What is the target? It is a bacterial nucleotidyltransferase domain-containing protein, possibly shown here as just one domain; enzymes of this family transfer nucleotide units onto other molecules. The binder is a nanobody of 114 residues, numbered sequentially along the chain. All structures and binding outcomes here are computed, not measured, so whether any design really binds remains unknown.

The target's sequence: MGESSTSPTIVSRWLQSLPALLRRRHVSAAYLFGSWARGDADALSDVDLIVVAPSTRPFVDRFRDYPELLRSPVGIDLLIYTPEEFSRERRRNRFVRHAVREARRLV

The starting nanobody's sequence: QVQLQESGGGLVQAGGSLRLSCAASGSWSWFTPIGWYRQAPGKQREFVAISFGGLRYYAGSVKGRFTISRDNAKNTVYLQMNSLEPEDTAVYYCNVRRDEIDYWGQGTQVTVSA

Here is the predicted structure of the unmutated complex.
């Protein structure tokens, strides 16, 4: 689908590069959810992202393995789980269940 | 040295909302990690949310209900807390990490009644 000539979608182009970026970091899965997944985002909408990857870091520090995300043209709301944690959160966390139901899988 | 002062805590019924603020001394860069932790009675301090460059990173238990934001011109970070539950009752601490040193505020009490 062609984009409007008056509203360039820098965020959309960045999102198109995101799967390759995440694969280079050897993630097990990645899910784009929220307004970008539903198709109702605008250029100012935050990107909502769940990353599933093995990690030995404490939860609070896992984002440090993804320095490229700091260069995002818009804000990123990020969750990073190990595969085992993600399995539990899908069962136990209403927010995560809803997010995954609407998500587009990027990896 | 960095001095931090939290405000906005209080008593609220379950389902309610509060907005916490943390005013800080000194100047900040976009890349200075600034966040929130909380400590419930008898429990260890736990991570809530952090803002770092273009990233906002949340504990899974609060994602979708809490939103961190920052205003670098005012040296202030905010935590918007919606859909509060009794399990959110805790002292909330602002944290700034600068030059590998963590600076903490004195905390603000949030109490969520059933």
């Amino acid at each position: 689908m062609g984009e409007s000539s008056t509203s360039p979608t820098i965020v959309s182009r960045w999102l198109q590069s995101l799967p390759a970026l995440l694969r280079r970091r050897h993630v097990s899965a990645a899910y784009l959810f929220g307004s970008w997944a539903r198709g109702d985002a605008d250029a100012l909408s935050d990107v909502d992202l769940i990353v599933v990857a093995p990690s030995t870091r404490p939860f609070v520090d896992r984002f440090r393995d993804y320095p490229e995300l700091l260069r995002s043209p818009v804000g990123i709301d990020l969750l990073i789980y190990t595969p085992e944690e993600f399995s539990r959160e899908r069962r136990r966390n209403r927010f995560v269940r809803h997010a995954v139901r609407e998500a587009r899988r990027l990896v | 040295q960095v001095q931090l002062q939290e405000s906005g805590g209080g008593l609220v019924q379950a389902g309610g909302s509060l907005r916490l603020s943390c005013a800080a001394s000194g100047s900040w860069s976009w890349f200075t990690p600034i966040g929130w932790y909380r400590q419930a009675p008898g429990k260890q301090r736990e991570f809530v949310a952090i803002s770092f460059g273009g990233l906002r990173y949340y504990a899974g238990s609060v994602k979708g209900r809490f939103t961190i934001s920052r205003d670098n011109a005012k040296n202030t970070v905010y935590l918007q807390m919606n859909s509060l539950e009794p399990e959110d009752t805790a002292v909330y601490y602002c944290n700034v990490r600068r030059d590998e040193i963590d600076y903490w505020g004195q905390g603000t009490q949030v109490t969520v009644s059933a």

Where does the nanobody sit? It sits on a largely greasy patch of the target. Helix residues F59, V60, F63, L69 and L70 and strand residues I76, L78 and L79 supply most of the nonpolar surface, while acidic D46, D61 and D77 and basic R64 add charge. The binder's CDR2 does most of the work. Its F52, L55 and Y57 cover the greasy residues, and its R56 forms salt bridges with the target's D46 and D77. From the framework, F47 packs against F59 and V60, and K63 pairs with D48 and D77. In CDR3, R97 lies near the target's R64, a like charge.

Can you tell me, please, whether binding to the target gets better or worse with F to Y at position 52? Better, most likely, according to the prediction, so Y52 joins the current lead. This CDR2 side chain rests on the target's F63 and L70 before and after. Tyrosine keeps the aromatic ring and adds a polar hydroxyl, but the listed contacts are identical and don't explain the gain.

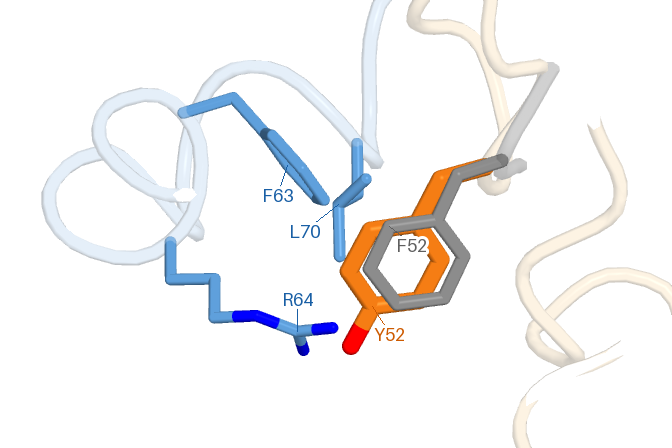
F to Y at position 52, with the old side chain in gray, the new one in orange and the target's F63, R64 and L70 in blue. Only one of the repeated predictions is pictured each time, with dashes for its possible hydrogen bonds; some don't hold up in repeat predictions, and the text doesn't count them.

If Y to A at position 52, Y to V at position 57 and R to N at position 97 were adopted together, would they be worth keeping for binding purposes? No, binding is predicted to decline with them, and the current lead stands. A52 keeps F63 but loses L70. Y57 had a side-chain hydrogen bond to the backbone of F59 and broad nonpolar contact; V57 keeps only L78. N97 gains a hydrogen bond to R64. The smaller CDR2 side chains probably cover too little greasy surface, though the three substitutions can't be separated.

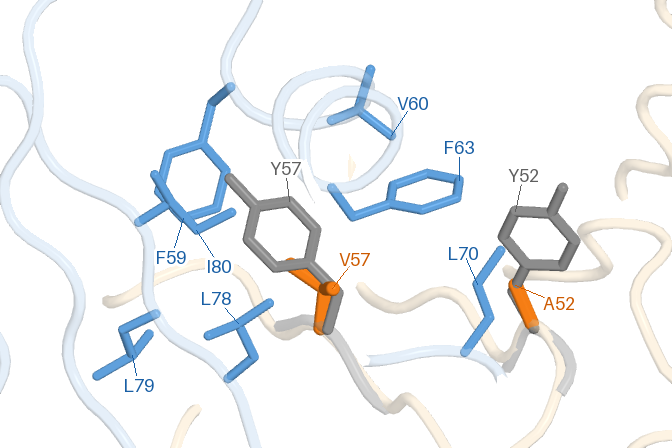
Y to V at position 57 and Y to A at position 52, near the target's F59, V60, F63, L70, L78, L79 and I80.

G to P at position 54: keep or toss, binding-wise? Keep; binding is predicted to improve, and P54 enters the current lead. In CDR2, G54 makes backbone hydrogen bonds with the target's L70 and I76. P54 keeps the one to I76, gives up the one to L70, and lays its side chain against L70 and S72. Elsewhere, R97 gains a salt bridge with D61 while L55 loses L78. The likely benefit is nonpolar contact that glycine, having no side chain, can't offer.

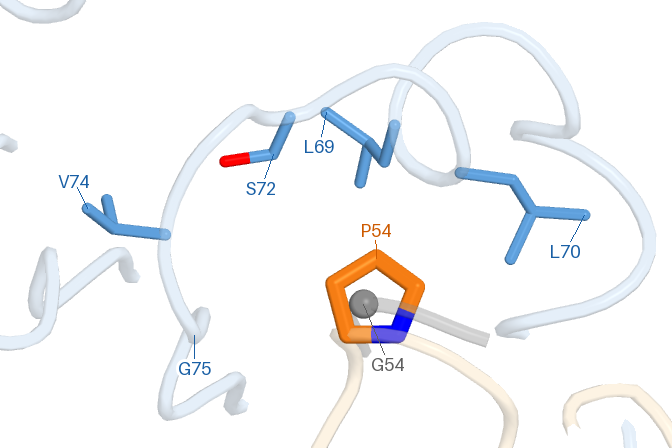
G to P at position 54, near the target's L69, L70, S72, V74 and G75.

I'd be very thankful if you could tell me whether the candidate with F to R at position 31, Y to R at position 52, L to F at position 55 and Y to R at position 57 loses or gains affinity relative to the current lead. It loses affinity, by a wide predicted margin, and none of the four is kept. F31, in CDR1, rests on L70, and the three CDR2 residues cover much of the greasy patch. The model finds no dependable placement for the replacements. Three added positive charges plausibly suit such a nonpolar surface poorly, but the share of each substitution is unknown.

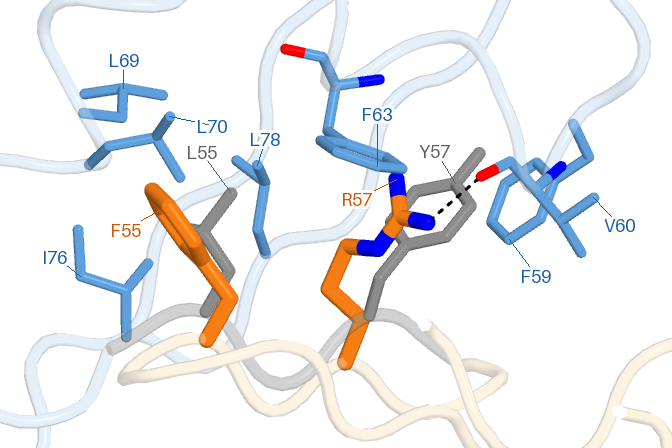
Y to R at position 57 and L to F at position 55, near the target's F59, V60, F63, L69, L70, I76 and L78.

Do F to L at position 31, Y to F at position 52 and R to M at position 56 weaken or strengthen binding to the target? They weaken it severely, by prediction, and the current lead is unchanged. R56 pairs with the target's D46 and D77 through its charge, and its backbone bonds to I76 and L78. Methionine has no charge, so the salt bridges can't form, which may be part of the trouble. The new pose is unreliable, and the substitutions at 31 and 52 may also contribute.

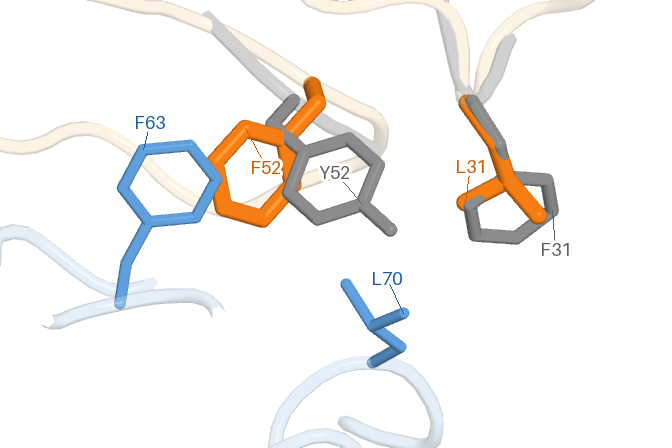
Y to F at position 52 and F to L at position 31, laid onto the earlier design's pose, near the target's F63 and L70.

Can you tell me, please, whether binding gets worse or better with W to S at position 30, Y to I at position 52 and Y to I at position 57? Better, most likely, in the model's estimate, and all three are carried forward. Position 30, in CDR1, has no steady target contact either way. I52 keeps F63 but loses L70; I57 keeps F59, F63 and L78 but gives up V60, L79, I80 and the hydrogen bond to F59's backbone. L55 regains L78, while Y58 loses a backbone bond to L78. Isoleucine is nonpolar enough for this greasy surface, but the contact list, shorter overall, doesn't account for the gain.

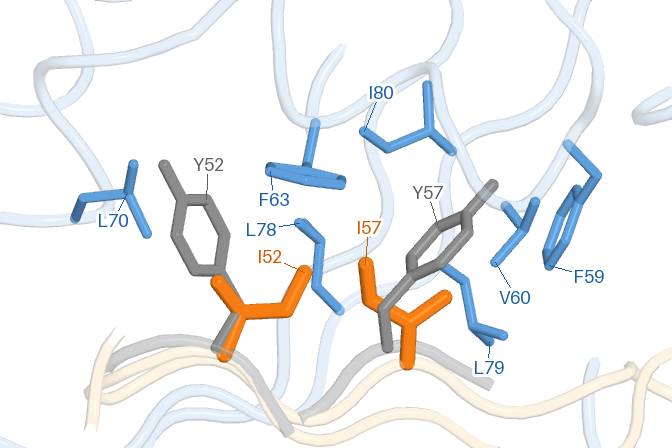
Y to I at positions 57 and 52, near the target's F59, V60, F63, L70, L78, L79 and I80.

If I to R at position 101 were adopted, would it be worth keeping for binding purposes? Not especially; predicted binding barely changes, and I101 stays. This CDR3 residue has no steady contact with the target as isoleucine or as arginine. Even a change from nonpolar to charged probably matters little where nothing is touched.

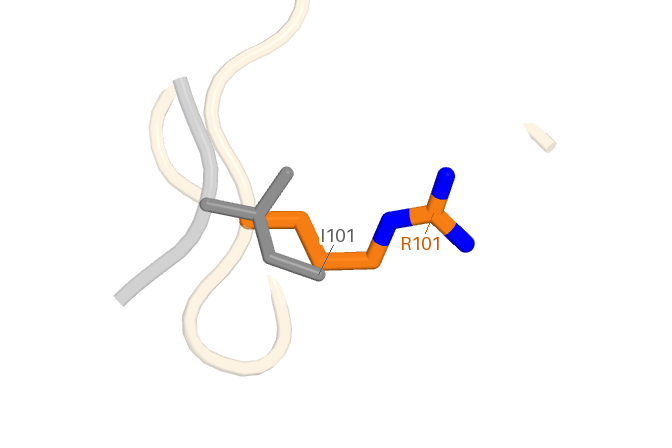
I to R at position 101, with no target residue close enough to be drawn.

W to I at position 28, G to A at position 53 and D to R at position 99: keep or toss, binding-wise? Toss; binding is predicted to worsen, so the current lead holds. None of the three original residues steadily touches the target, and only A53 comes near it, grazing L70. The visible losses are elsewhere: F31 no longer rests on L70, nor L55 on L78. Those losses fit the decline, but which substitution causes them is unclear.

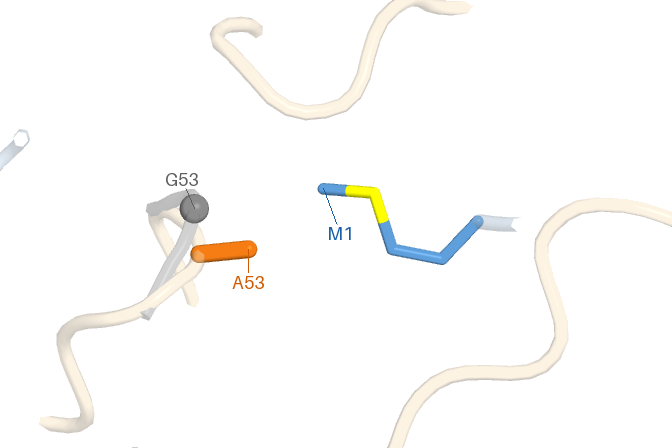
G to A at position 53, near the target's M1.

I'd be very thankful if you could tell me whether the candidate with L to Y at position 55, R to W at position 56, A to R at position 59 and R to H at position 97 gains or loses affinity relative to the current lead. It loses affinity, heavily, by prediction, and all four are dropped. L55 packs against five nonpolar target residues, R56 pairs with D46 and D77, and R97 pairs with D61; A59 has no steady contact. Tryptophan can't replace the charge of R56, a plausible factor. No trustworthy pose emerges to show more.

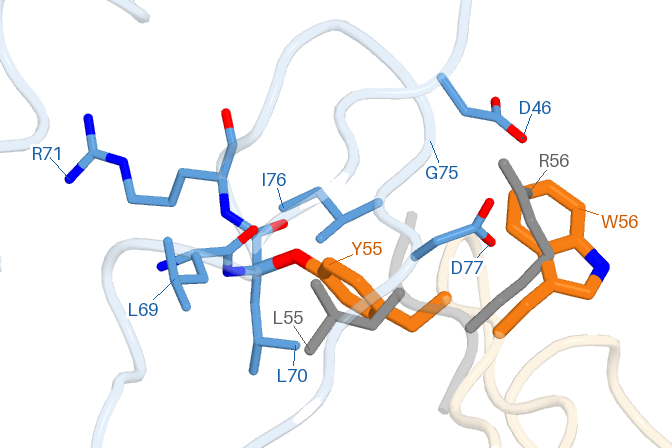
L to Y at position 55 and R to W at position 56, near the target's D46, L69, L70, R71, G75, I76 and D77.

Does P to G at position 54 strengthen or weaken binding to the target? It weakens it, the prediction says, so P54 remains. The backbone bond to I76 survives, but the side-chain contact with L70 and S72 disappears. With only this position altered, the result suggests that the proline's nonpolar contact is useful.

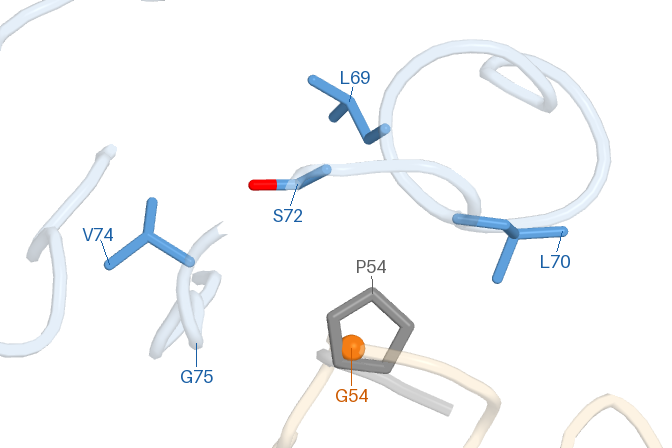
P to G at position 54, near the target's L69, L70, S72, V74 and G75.

Can you tell me, please, whether binding gets better or worse with P to G at position 54, R to G at position 56, I to Y at position 57 and Y to F at position 58? Worse, most likely, and by a large predicted margin; the current lead stays. G56 has no side chain with which to pair with D46 and D77, and G54 can't supply the proline's contact. Those losses may well contribute. I57 had rested on F59, F63 and L78, and Y58 had only slight contacts, but the new arrangement can't be read with confidence.

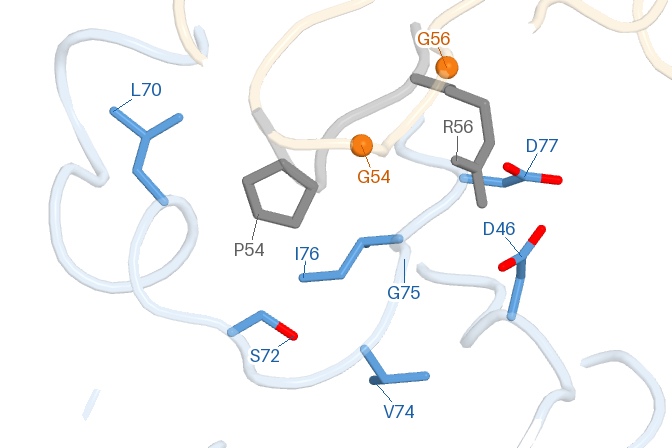
P to G at position 54 and R to G at position 56, laid onto the earlier design's pose, near the target's D46, L70, S72, V74, G75, I76 and D77.

If F to V at position 31, Y to T at position 58 and D to R at position 99 were adopted, would they be worth keeping for binding purposes? Yes, binding is predicted to improve with them, and all three join the current lead. Yet V31 loses the contact with L70, T58 retains only faint touches on F59, L78 and L79, and K63 loses its salt bridge with D48. Position 99 touches nothing steadily before or after. The contacts leave this gain unexplained.

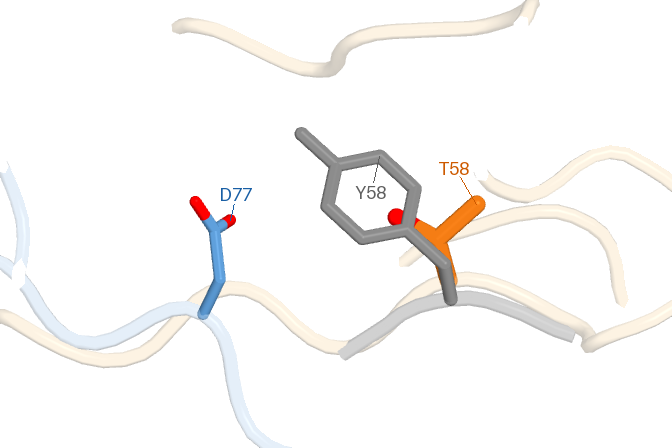
Y to T at position 58, near the target's D77.

P to W at position 54, L to Y at position 55 and R to L at position 56: keep or toss, binding-wise? Toss; binding is predicted to worsen greatly, and the current lead is untouched. Three neighboring CDR2 residues change at once, all of them in contact with the target. Leucine at 56 is uncharged and can't pair with D46 and D77, while W54 and Y55 are much bulkier than what they replace. Any of these could matter; with no reliable pose, they can't be told apart.

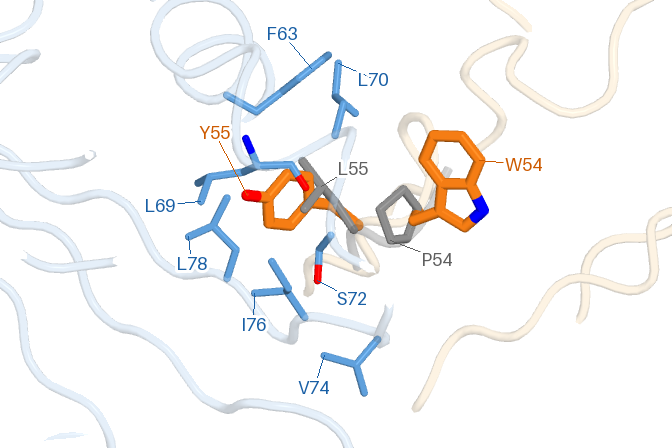
L to Y at position 55 and P to W at position 54, laid onto the earlier design's pose, near the target's F63, L69, L70, S72, V74, I76 and L78.

I'd be very thankful if you could tell me whether the candidate with I to P at position 57 loses or gains affinity relative to the current lead. It loses affinity, and the predicted drop is large, so I57 stays. Isoleucine rests on F59, F63 and L78; proline only grazes F59 and L78. I50 also loses V60. R56 gains contact with G75 and K63 regains D48, yet these don't offset the drop. Proline, smaller and more rigid, probably can't cover the same greasy surface.

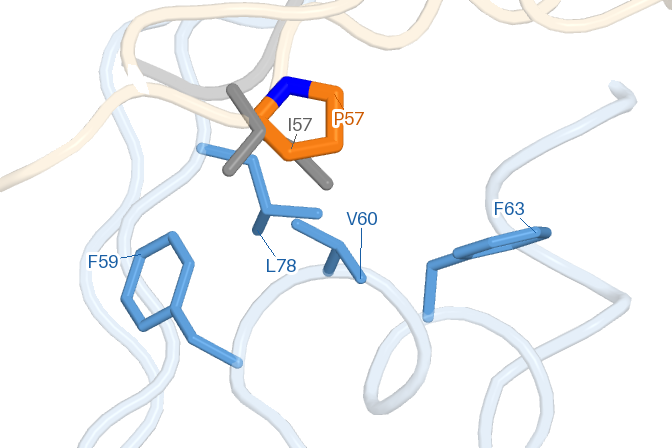
I to P at position 57, near the target's F59, V60, F63 and L78.

Does I to R at position 101, now placed in the updated lead, weaken or strengthen binding to the target? Neither; the prediction holds steady, and I101 is retained. As before, neither side chain has a steady target contact, which fits the lack of effect.

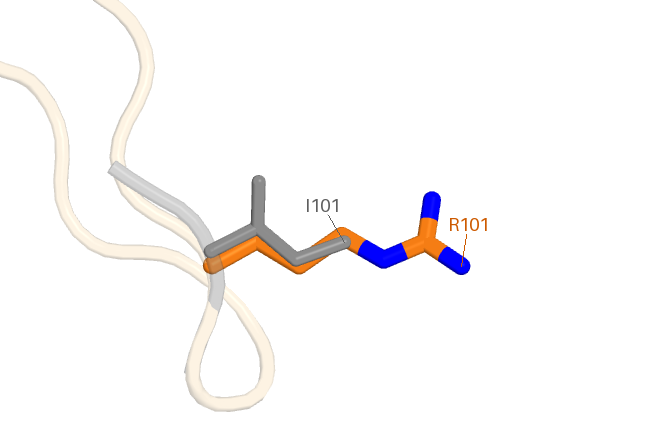
I to R at position 101 in the updated lead, with no target residue close enough to be drawn.

Can you tell me, please, whether binding gets worse or better with W to L at position 28, P to G at position 33, I to M at position 34 and G to A at position 53? Better, most likely, by prediction, and all four enter the current lead. Positions 28 and 34 have no steady target contact. G33 gives up the proline's slight touches on F63 and R64, while A53 lightly meets L70. I52 loses L70 and I57 loses L78, but E100 in CDR3 gains a salt bridge with R64. That pairing of opposite charges may help, though no single substitution can be credited.

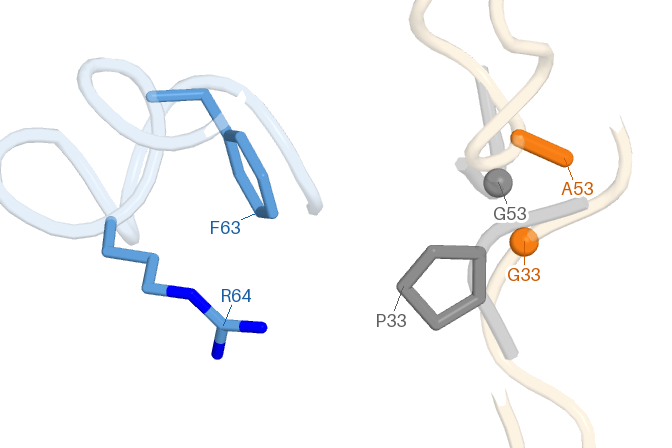
P to G at position 33 and G to A at position 53, near the target's F63 and R64.

If I to V at position 50, L to V at position 55 and R to T at position 97 were adopted, would they be worth keeping for binding purposes? No, binding is predicted to decline with them, and the current lead remains. V50 still rests on V60. V55 trades F63 for L78 while keeping L69, L70 and I76. T97 is uncharged, so the salt bridge with D61 goes, and E100 also loses R64. The lost charge pairs are a likely reason, but the three changes are not separated.

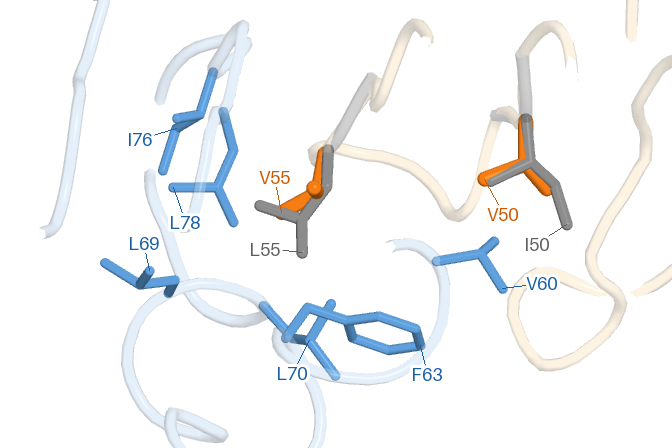
L to V at position 55 and I to V at position 50, near the target's V60, F63, L69, L70, I76 and L78.

Which design comes out best overall? It is the lead that includes L28, G33, M34 and A53, and it is predicted to bind far better than the starting nanobody.

The best design's sequence: QVQLQESGGGLVQAGGSLRLSCAASGSLSSVTGMGWYRQAPGKQREFVAISIAPLRITAGSVKGRFTISRDNAKNTVYLQMNSLEPEDTAVYYCNVRRREIDYWGQGTQVTVSA

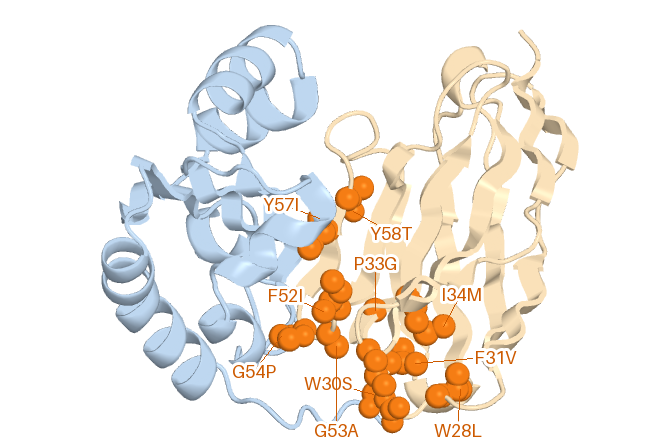
The whole final complex, with the target in pale blue, the binder in pale orange and the side chains that differ from the start as orange spheres.

What, then, does this target want from a binder? The predictions favor a CDR2 that sets nonpolar side chains on the greasy patch and keeps a positive charge for its acidic residues. The clearest lesson is at position 54, where proline beats glycine in both directions when changed alone. At 57, isoleucine serves well and proline, tested alone, is strongly disfavored; arginine there appears only in a failing group. At 52, tyrosine beats phenylalanine in the one isolated test, and isoleucine later does well in company, while alanine and arginine appear only in losing groups.

Leucine at 55 and arginine at 56 are best left alone: every candidate that changes either is predicted to be worse, though always alongside other substitutions. R56 matches D46 and D77, and no uncharged replacement tried there succeeds. In CDR3, keeping R97 near D61 and E100 near R64 looks sensible, with the same caution about grouped changes. F47, G60 and K63 contact the target throughout but are never varied, so their importance is untested. Position 101 seems free to change. What to avoid, on these predictions, is shrinking or charging the greasy CDR2 contacts, or stripping the charge from position 56.